Side Chains at an Interface: A Nanobody Against a DUF192 Domain Protein

The surface that the binder covers is a mostly greasy patch, built from aromatic and aliphatic side chains on neighbouring loops and edged by polar and positively charged residues. It belongs to the target, a DUF192 domain-containing protein from Haloarcula vallismortis. The binder is a nanobody, which reaches the patch with its three CDR loops and part of its framework. Every structure and every binding effect described here is computed, not measured at the bench.

Target sequence: MTVTEERLVLQLPEERVVTEKAETFYEKLKGLRFRSSGKMFFDLGKVARTMVDTVFVYDDLYLYFLDEDMTVVERKCLPPNRFYTPETGYRFLLESFEDLNLEEGDEVNVELPGLSGFAVAQHG
Starting binder sequence: EVQLVESGGGLVQPGGSLRLSCAASGRTSSILAVGWFRQAPGQEREFVALIIFVLGSTDYSDSAKGRFTISRDNAKNTVYLQMNSLKPEDTGVYFCAATLVGDNRGPYWGQGTQVTVSS

The two are predicted to dock like this:
């Protein structure tokens, strides 16, 4: 059911948000399928133009594609049951059923509770 | 649109196997994906397995990984769930659901088939 129970706090330009984390493409998509609320963060581990989909997603999903510096390089709102390949290569993806008001060029930062491997992922 | 009929449920001993079938009719060429779900009494319906037709990809719940296999027979418009090494915890009503390309409506559900794993 849930891809992961880990959470991240992300600092956006105007707010902080809590998101679930997935480490693989399929884990992330499984985590938000069959849902109409929540947020999910992915690390692809490399820059690529990996296709995303909203198969069995129950509401419009906002997609924020991030480069290695966690800067938004593309945004898309995708309805349920669609496929999309971003025009720009990306390393991280933030999915949300809520519009997070991120624009291309905005920076996203991981806030950690004072520890560990995810702070390392930020230097990416 | 699409009608789904599950079959293959029954009573089986722990460690046994069953194969469930999800037969589709209607606008079957528009099916994007089929998932299997299960529901025990008093519980919410939970995800078991998914196959996405155009990608050929499959996904499984943690409880199903390694024991269950979802597959498709395009000629018969049927999706299968092979369930091996069954446990009492697998007991419940199993439903298949389909979603269609470009459709914003909720999934189309079958009526379910009972699986009981008991000594």
């Amino acid at each position: 059911m849930t891809v992961t129970e880990e959470r991240l706090v992300l600092q956006l330009p105007e707010e902080r948000v809590v998101t679930e984390k997935a480490e693989t493409f399929y884990e992330k998509l499984k985590g938000l399928r069959f849902r109409s609320s929540g947020k999910m963060f992915f690390d692809l581990g490399k820059v690529a133009r990996t296709m995303v989909d909203t198969v069995f997603v129950y509401d419009d999903l906002y997609l924020y594609f991030l480069d290695e510096d966690m800067t938004v390089v593309e945004r898309k709102c995708l309805p349920p049951n669609r496929f999309y390949t971003p025009e720009t290569g990306y390393r991280f993806l933030l999915e949300s059923f809520e519009d997070l008001n991120l624009e291309e060029g905005d920076e996203v930062n991981v806030e950690l509770p004072g520890l560990s491997g995810f702070a390392v992922a930020q230097h990416g | 649109e699409v009608q789904l009929v599950e079959s293959g449920g029954g009573l089986v001993q722990p460690g046994g196997s069953l194969r469930l079938s999800c037969a589709a009719s209607g606008r079957t060429s528009s099916i994007l994906a089929v998932g299997w779900f299960r529901q025990a009494p008093g519980q919410e319906r939970e995800f078991v397995a998914l196959i996405i037709f155009v990608l050929g990809s499959t996904d499984y719940s943690d409880s199903a990984k390694g024991r269950f296999t979802i597959s498709r027979d395009n000629a018969k418009n049927t999706v299968y769930l092979q369930m091996n090494s069954l446990k009492p915890e697998d007991t419940g009503v199993y439903f298949c659901a389909a979603t269609l390309v470009g459709d914003n409506r909720g999934p189309y559900w079958g009526q379910g088939t009972q699986v009981t794993v008991s000594s």

At the start, binder residues L32, I52, V54 and L55 lie over target residues M51, V55 and F83. Binder A33, L50, A97, T99 and P107 gather around target F56, while framework residues F37 and F47 rest against target F34. Polar contacts sit at one side: binder T99 and D103 hydrogen-bond to target N81, and binder N104 to target R82. Each variant below is built on the running best, which at first is this starting design.

Problem: What does D to V at position 59 do? D59 is in CDR2 of the binder, where it makes only slight contact with target R33.

Solution: The replacement is predicted to stabilize the complex, and it is carried forward. V59 now rests against target Y26, L29 and K30, while nearby L50 trades its contact with R33 for one with F34. The likely reason is that a nonpolar side chain suits L29 and the ring of Y26 better than a charged one does.

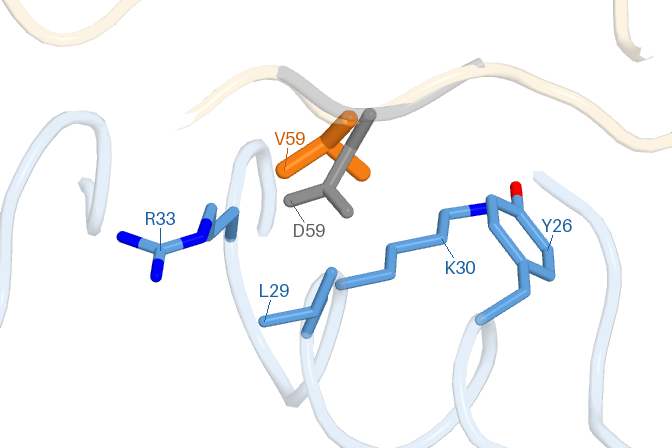
Close-up of D to V at position 59, with the old side chain in gray, the new one in orange and target residues Y26, L29, K30 and R33 in blue. Only one of the repeated predictions is pictured each time, with dashes for its possible hydrogen bonds; the text goes by what most predictions agree on, which may be fewer bonds.

Problem: How does the running best respond to two replacements, L to F at position 55 and G to E at position 102? L55, in CDR2, touches target M51 and F83. G102, in CDR3, only grazes target N81 and R82.

Solution: This variant is a better predicted binder and becomes the running best. F55 keeps both of its neighbours. E102 lies against R82 and forms a backbone-to-backbone hydrogen bond with N81, while L50 loses F34. A larger ring beside F83 and a negative charge near R82 are both plausible helps, but the pair does not show which matters.

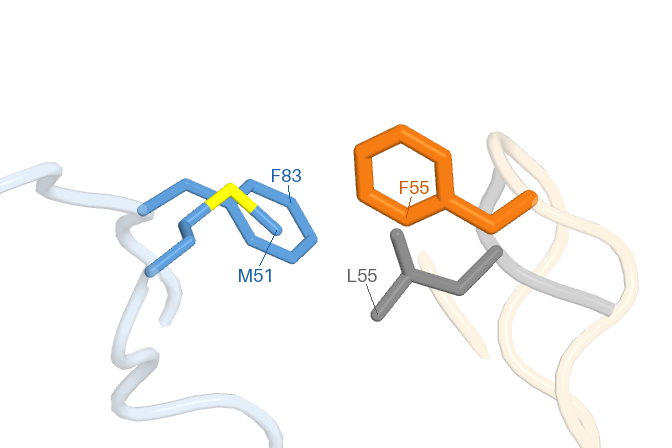
Close-up of L to F at position 55, with target residues M51 and F83.

Problem: What follows from four replacements at once: G to A at position 35, L to K at 100, D to S at 103 and R to T at 105? G35, in CDR1, sits lightly near target F56. In CDR3, L100 and R105 brush target N81, and the backbone of D103 hydrogen-bonds to it.

Solution: Predicted affinity increases, and all four replacements are carried forward. A35 now meets both F34 and F56, and S103 keeps the backbone hydrogen bond. K100 still only brushes N81, and T105 has no lasting contact. L50 regains R33, but N104 loses its hydrogen bond to R82. The extra methyl group of A35 may help against the two rings, though nothing here separates it from its companions.

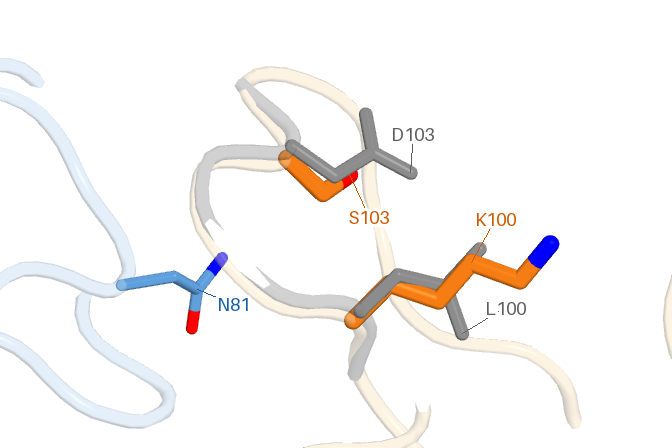
Close-up of D to S at position 103 and L to K at position 100, with target residue N81.

Problem: Can the centre of the interface take L to F at position 32, L to D at 50, V to I at 54 and F to E at 55? L32 touches target V55, N81 and F83; L50 touches R33 and F56; V54 meets F83; and F55 meets M51 and F83.

Solution: The variant scores far below the running best, which stays as it was. The model finds no dependable placement for it, so there are no new contacts to read. Two acidic side chains in a largely nonpolar region are a likely burden, but the four effects cannot be separated.

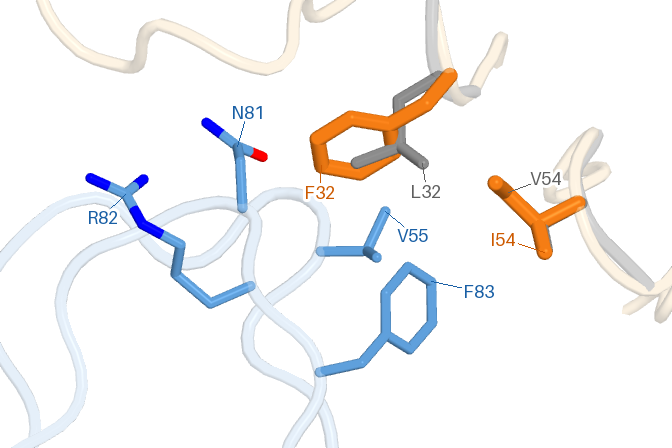
Close-up of L to F at position 32 and V to I at position 54, with the variant laid onto the earlier design's pose beside target residues V55, N81, R82 and F83.

Problem: What is the effect of P to G at position 107? P107, late in CDR3, lies against target F56 and Y58.

Solution: The replacement is predicted to destabilize the complex strongly, so P107 stays. G107 has no stable contact with the target. Other contacts go too: L50 with R33, V59 with Y26, and the hydrogen bond between E102 and N81. Glycine has no side chain to cover the two rings, which probably explains part of the loss.

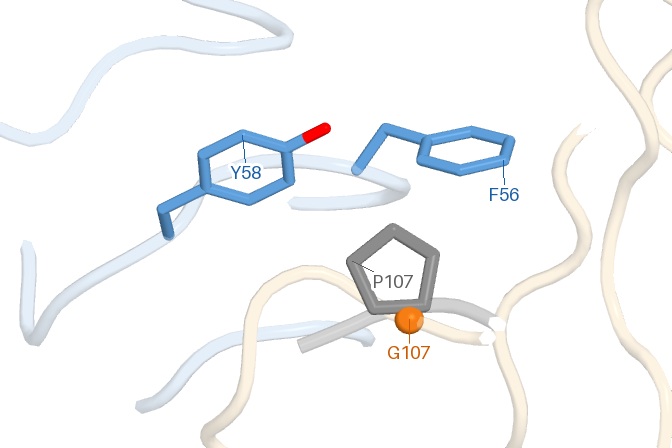
Close-up of P to G at position 107, with target residues F56 and Y58.

Problem: Does V to N at position 101 matter? V101, in CDR3, has a light contact with target N81.

Solution: The predicted effect is close to neutral, and the running best keeps V101. N101 has the same light contact. A side chain that does so little at the interface can probably change polarity at small cost.

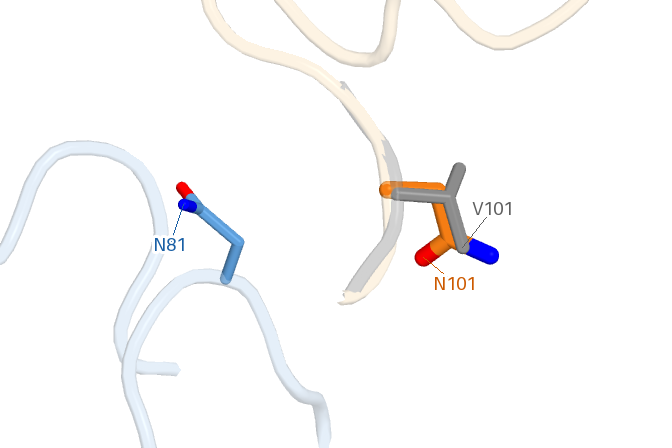
Close-up of V to N at position 101, with target residue N81.

Problem: What happens with A to N at position 98? A98, also in CDR3, comes only marginally close to target F56.

Solution: This is a much poorer predicted binder, and A98 is retained. N98 is no closer to F56 than A98 was, but its neighbour A97 loses its own contact with that ring. The larger, polar side chain may disturb the loop beside F56.

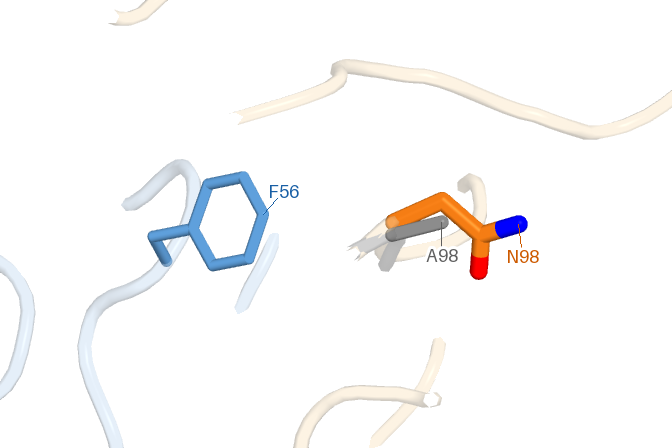
Close-up of A to N at position 98, with target residue F56.

Problem: How do V to M at position 101 and E to Y at position 102 fare together? V101 lightly touches target N81. E102 lies against R82, and its backbone hydrogen-bonds to both N81 and R82.

Solution: The variant scores level with the running best and is not adopted. M101 reaches F83, and Y102 keeps all the contacts of E102, while framework residue S61 loses Y26. Gain and loss may roughly cancel, though the pair cannot show how each replacement acts alone.

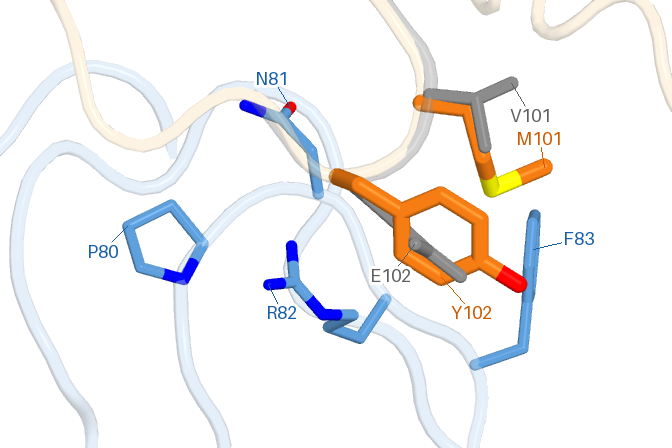
Close-up of E to Y at position 102 and V to M at position 101, with target residues P80, N81, R82 and F83.

Problem: What do K to L at position 100, V to I at 101, E to G at 102 and P to A at 107 do together? K100 and V101 sit lightly by target N81, E102 engages N81 and R82, and P107 covers F56 and Y58.

Solution: Predicted affinity decreases sharply, and none of the four is kept. A107 holds F56 but not Y58. G102 keeps only its backbone hydrogen bond to R82, L100 still skims N81, and I101 loses its light contact. N104 gains a hydrogen bond to R82, while S61 loses Y26. Less side-chain cover at 102 and 107 is a reasonable suspect, not a proven cause.

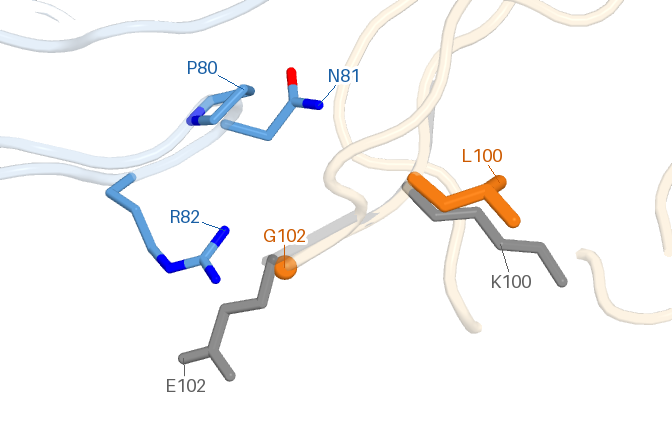
Close-up of E to G at position 102 and K to L at position 100, with target residues P80, N81 and R82.

Problem: Is there room for V to L at position 54, T to M at 99, E to W at 102 and N to W at 104? V54 meets target F83. T99 touches F56 and N81 and hydrogen-bonds to N81. E102 engages N81 and R82, and N104 lightly touches P79, P80 and R82.

Solution: The predicted effect is strongly negative, and the running best is unchanged. No trustworthy arrangement emerges, so the contacts cannot identify the cause. The added bulk, including two large tryptophans, may be hard to fit.

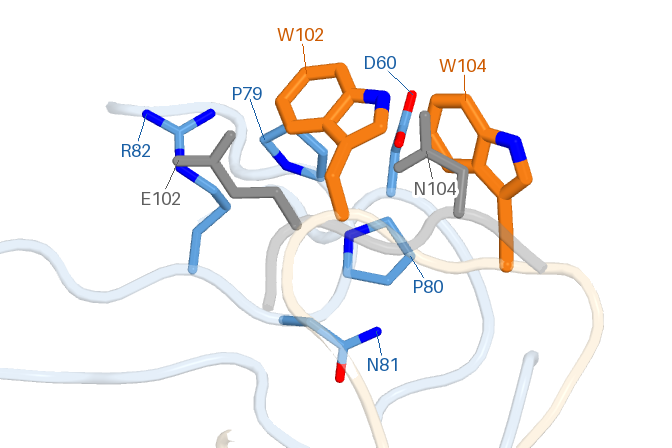
Close-up of N to W at position 104 and E to W at position 102, with target residues D60, P79, P80, N81 and R82.

Problem: What comes of V to E at position 59 with S to T at position 103? V59 touches target Y26 and L29, and the backbone of S103 hydrogen-bonds to N81.

Solution: The variant scores far below the running best and is set aside. E59 forms a salt bridge with R33 and still touches L29, but loses Y26. T103 keeps its hydrogen bond, while A35 loses F34. The new ion pair apparently does not repay the cost of a charge in a greasy spot, although S103T cannot be fully cleared.

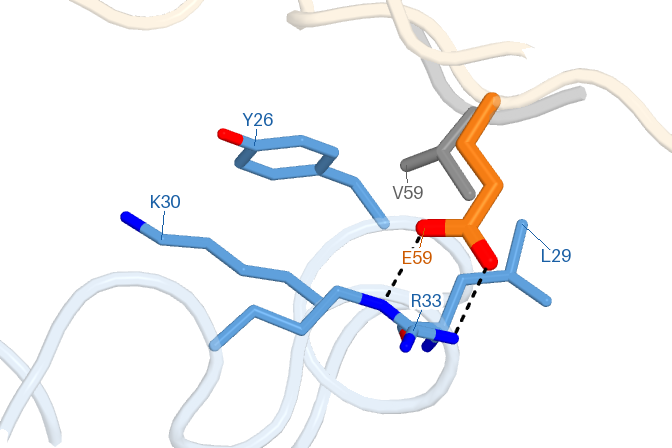
Close-up of V to E at position 59, with target residues Y26, L29, K30 and R33.

Problem: How does the design respond to L to N at position 32, A to M at 35, A to I at 98 and N to Y at 104? L32 touches target V55, N81 and F83; A35 touches F34 and F56; A98 is loosely near F56; and N104 is loosely near P79, P80 and R82.

Solution: The complex is predicted to be far less stable, and all four original residues stay. The binder cannot be placed with confidence. A polar residue at 32 and larger ones at 35 and 98 could each upset the fit, but the variant does not divide the blame.

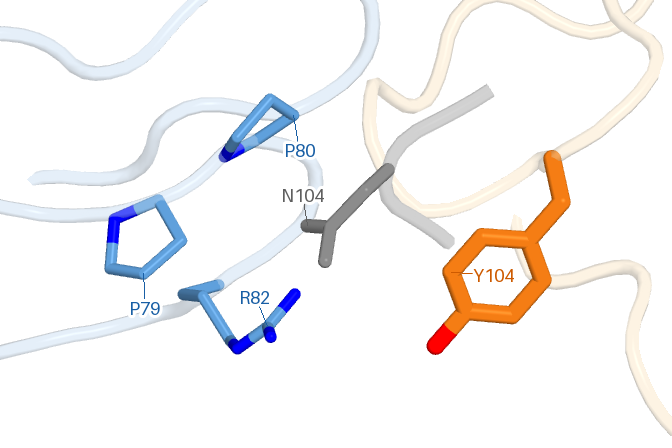
Close-up of N to Y at position 104, with the variant laid onto the earlier design's pose beside target residues P79, P80 and R82.

Problem: What does E to L at position 102 do by itself? E102 lies against target R82 and hydrogen-bonds through its backbone to N81 and R82.

Solution: This is a poorer predicted binder, so E102 remains. L102 repeats every one of those contacts, and N104 even gains a hydrogen bond to R82. The contacts therefore do not explain the drop. Lost charge is a tempting answer, but uncharged Y102, paired with M101, held level.

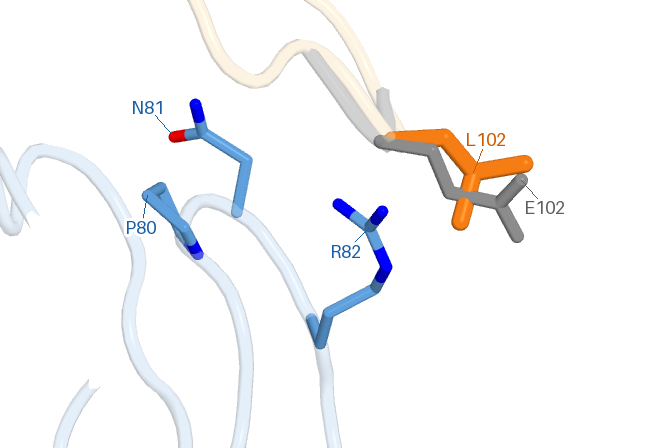
Close-up of E to L at position 102, with target residues P80, N81 and R82.

Problem: What is the result of V to R at position 59 and T to I at position 99? V59 touches target Y26 and L29, while T99 touches F56 and N81 and hydrogen-bonds to N81.

Solution: Predicted affinity falls steeply, and neither replacement is kept. The pose is too uncertain to supply new contacts. R59 again brings charge to a nonpolar spot, and I99 lacks the hydroxyl of threonine; either or both may contribute.

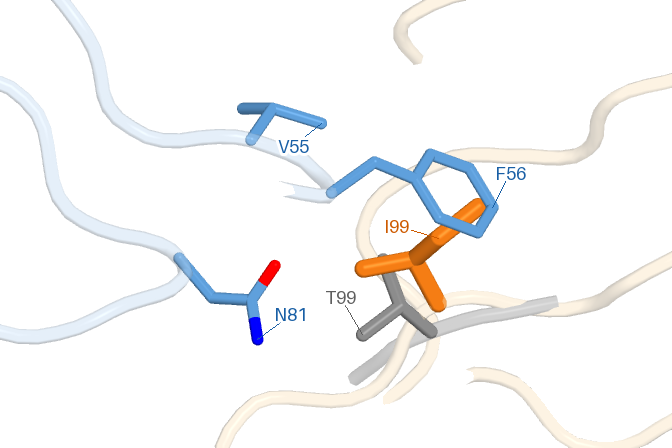
Close-up of T to I at position 99, with the variant laid onto the earlier design's pose beside target residues V55, F56 and N81.

Problem: What does E to G at position 102 do when nothing else changes? The contacts at stake are again those of E102 with target N81 and R82.

Solution: The replacement is predicted to weaken the complex, and E102 is kept. G102 preserves the backbone hydrogen bonds to N81 and R82, and N104 gains one to R82, but the side-chain contact with R82 is gone. That missing contact is the likeliest reason.

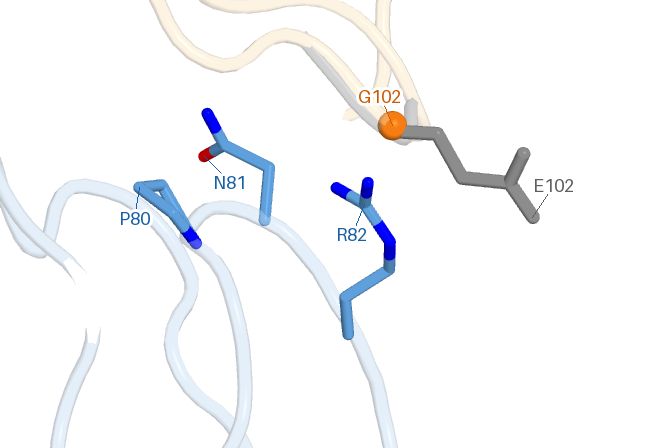
Close-up of E to G at position 102, with target residues P80, N81 and R82.

Problem: Can position 35 take A to D? A35, in CDR1, touches target F34 and F56.

Solution: The variant is predicted to be a far worse binder, and A35 stays. No reliable pose is available for comparison. A negative charge facing two aromatic rings is probably poorly accommodated.

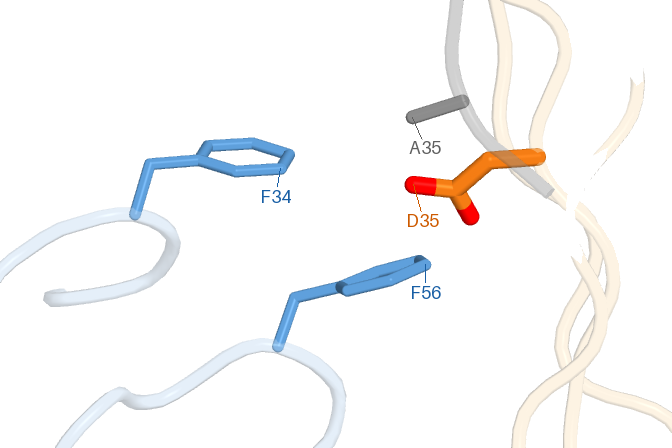
Close-up of A to D at position 35, with target residues F34 and F56.

The overall best is therefore the design reached with A35, K100, S103 and T105, which also carries V59, F55 and E102. It scores far above the starting design in the predictions.

Final binder sequence: EVQLVESGGGLVQPGGSLRLSCAASGRTSSILAVAWFRQAPGQEREFVALIIFVFGSTVYSDSAKGRFTISRDNAKNTVYLQMNSLKPEDTGVYFCAATKVESNTGPYWGQGTQVTVSS

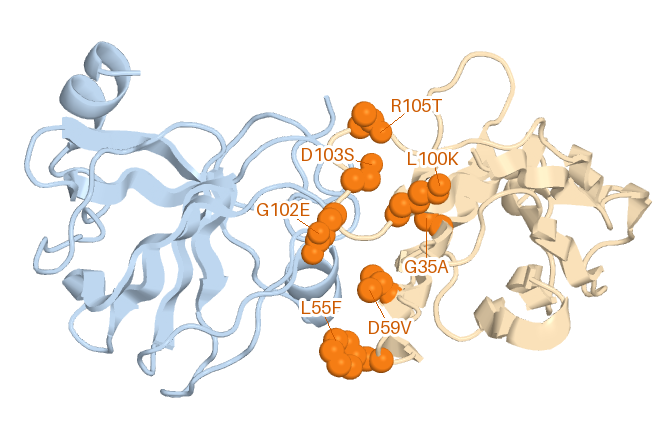
The whole final complex, with the target in pale blue, the binder in pale orange and the side chains that differ from the start as orange spheres.

What does this target want from a binder? The predictions favor a nonpolar side chain at position 59, beside target Y26 and L29: V does better than D, and variants with E or R there fall far behind, though each of those had a companion replacement. Position 35 favors a small, uncharged residue near F34 and F56; D is strongly disfavored, while M is unproven because it came in a group. Keeping 98 small also looks wise, since N alone is costly.

P107 deserves protection for its cover of F56 and Y58. G is a clear loss there, and A remains unresolved. At 102, E is favored over G and L, while Y is still possible. Position 101 is tolerant. The backbone at 103 holds its hydrogen bond to N81 with D, S or T.

Greasy residues at 32, 50, 54 and 55 suit the central patch, and T99 suits F56 and N81, but the evidence on replacing them comes only from grouped edits. The main things to avoid are charge against the greasy patch, loss of side-chain cover over its rings, and added bulk where the loops sit close.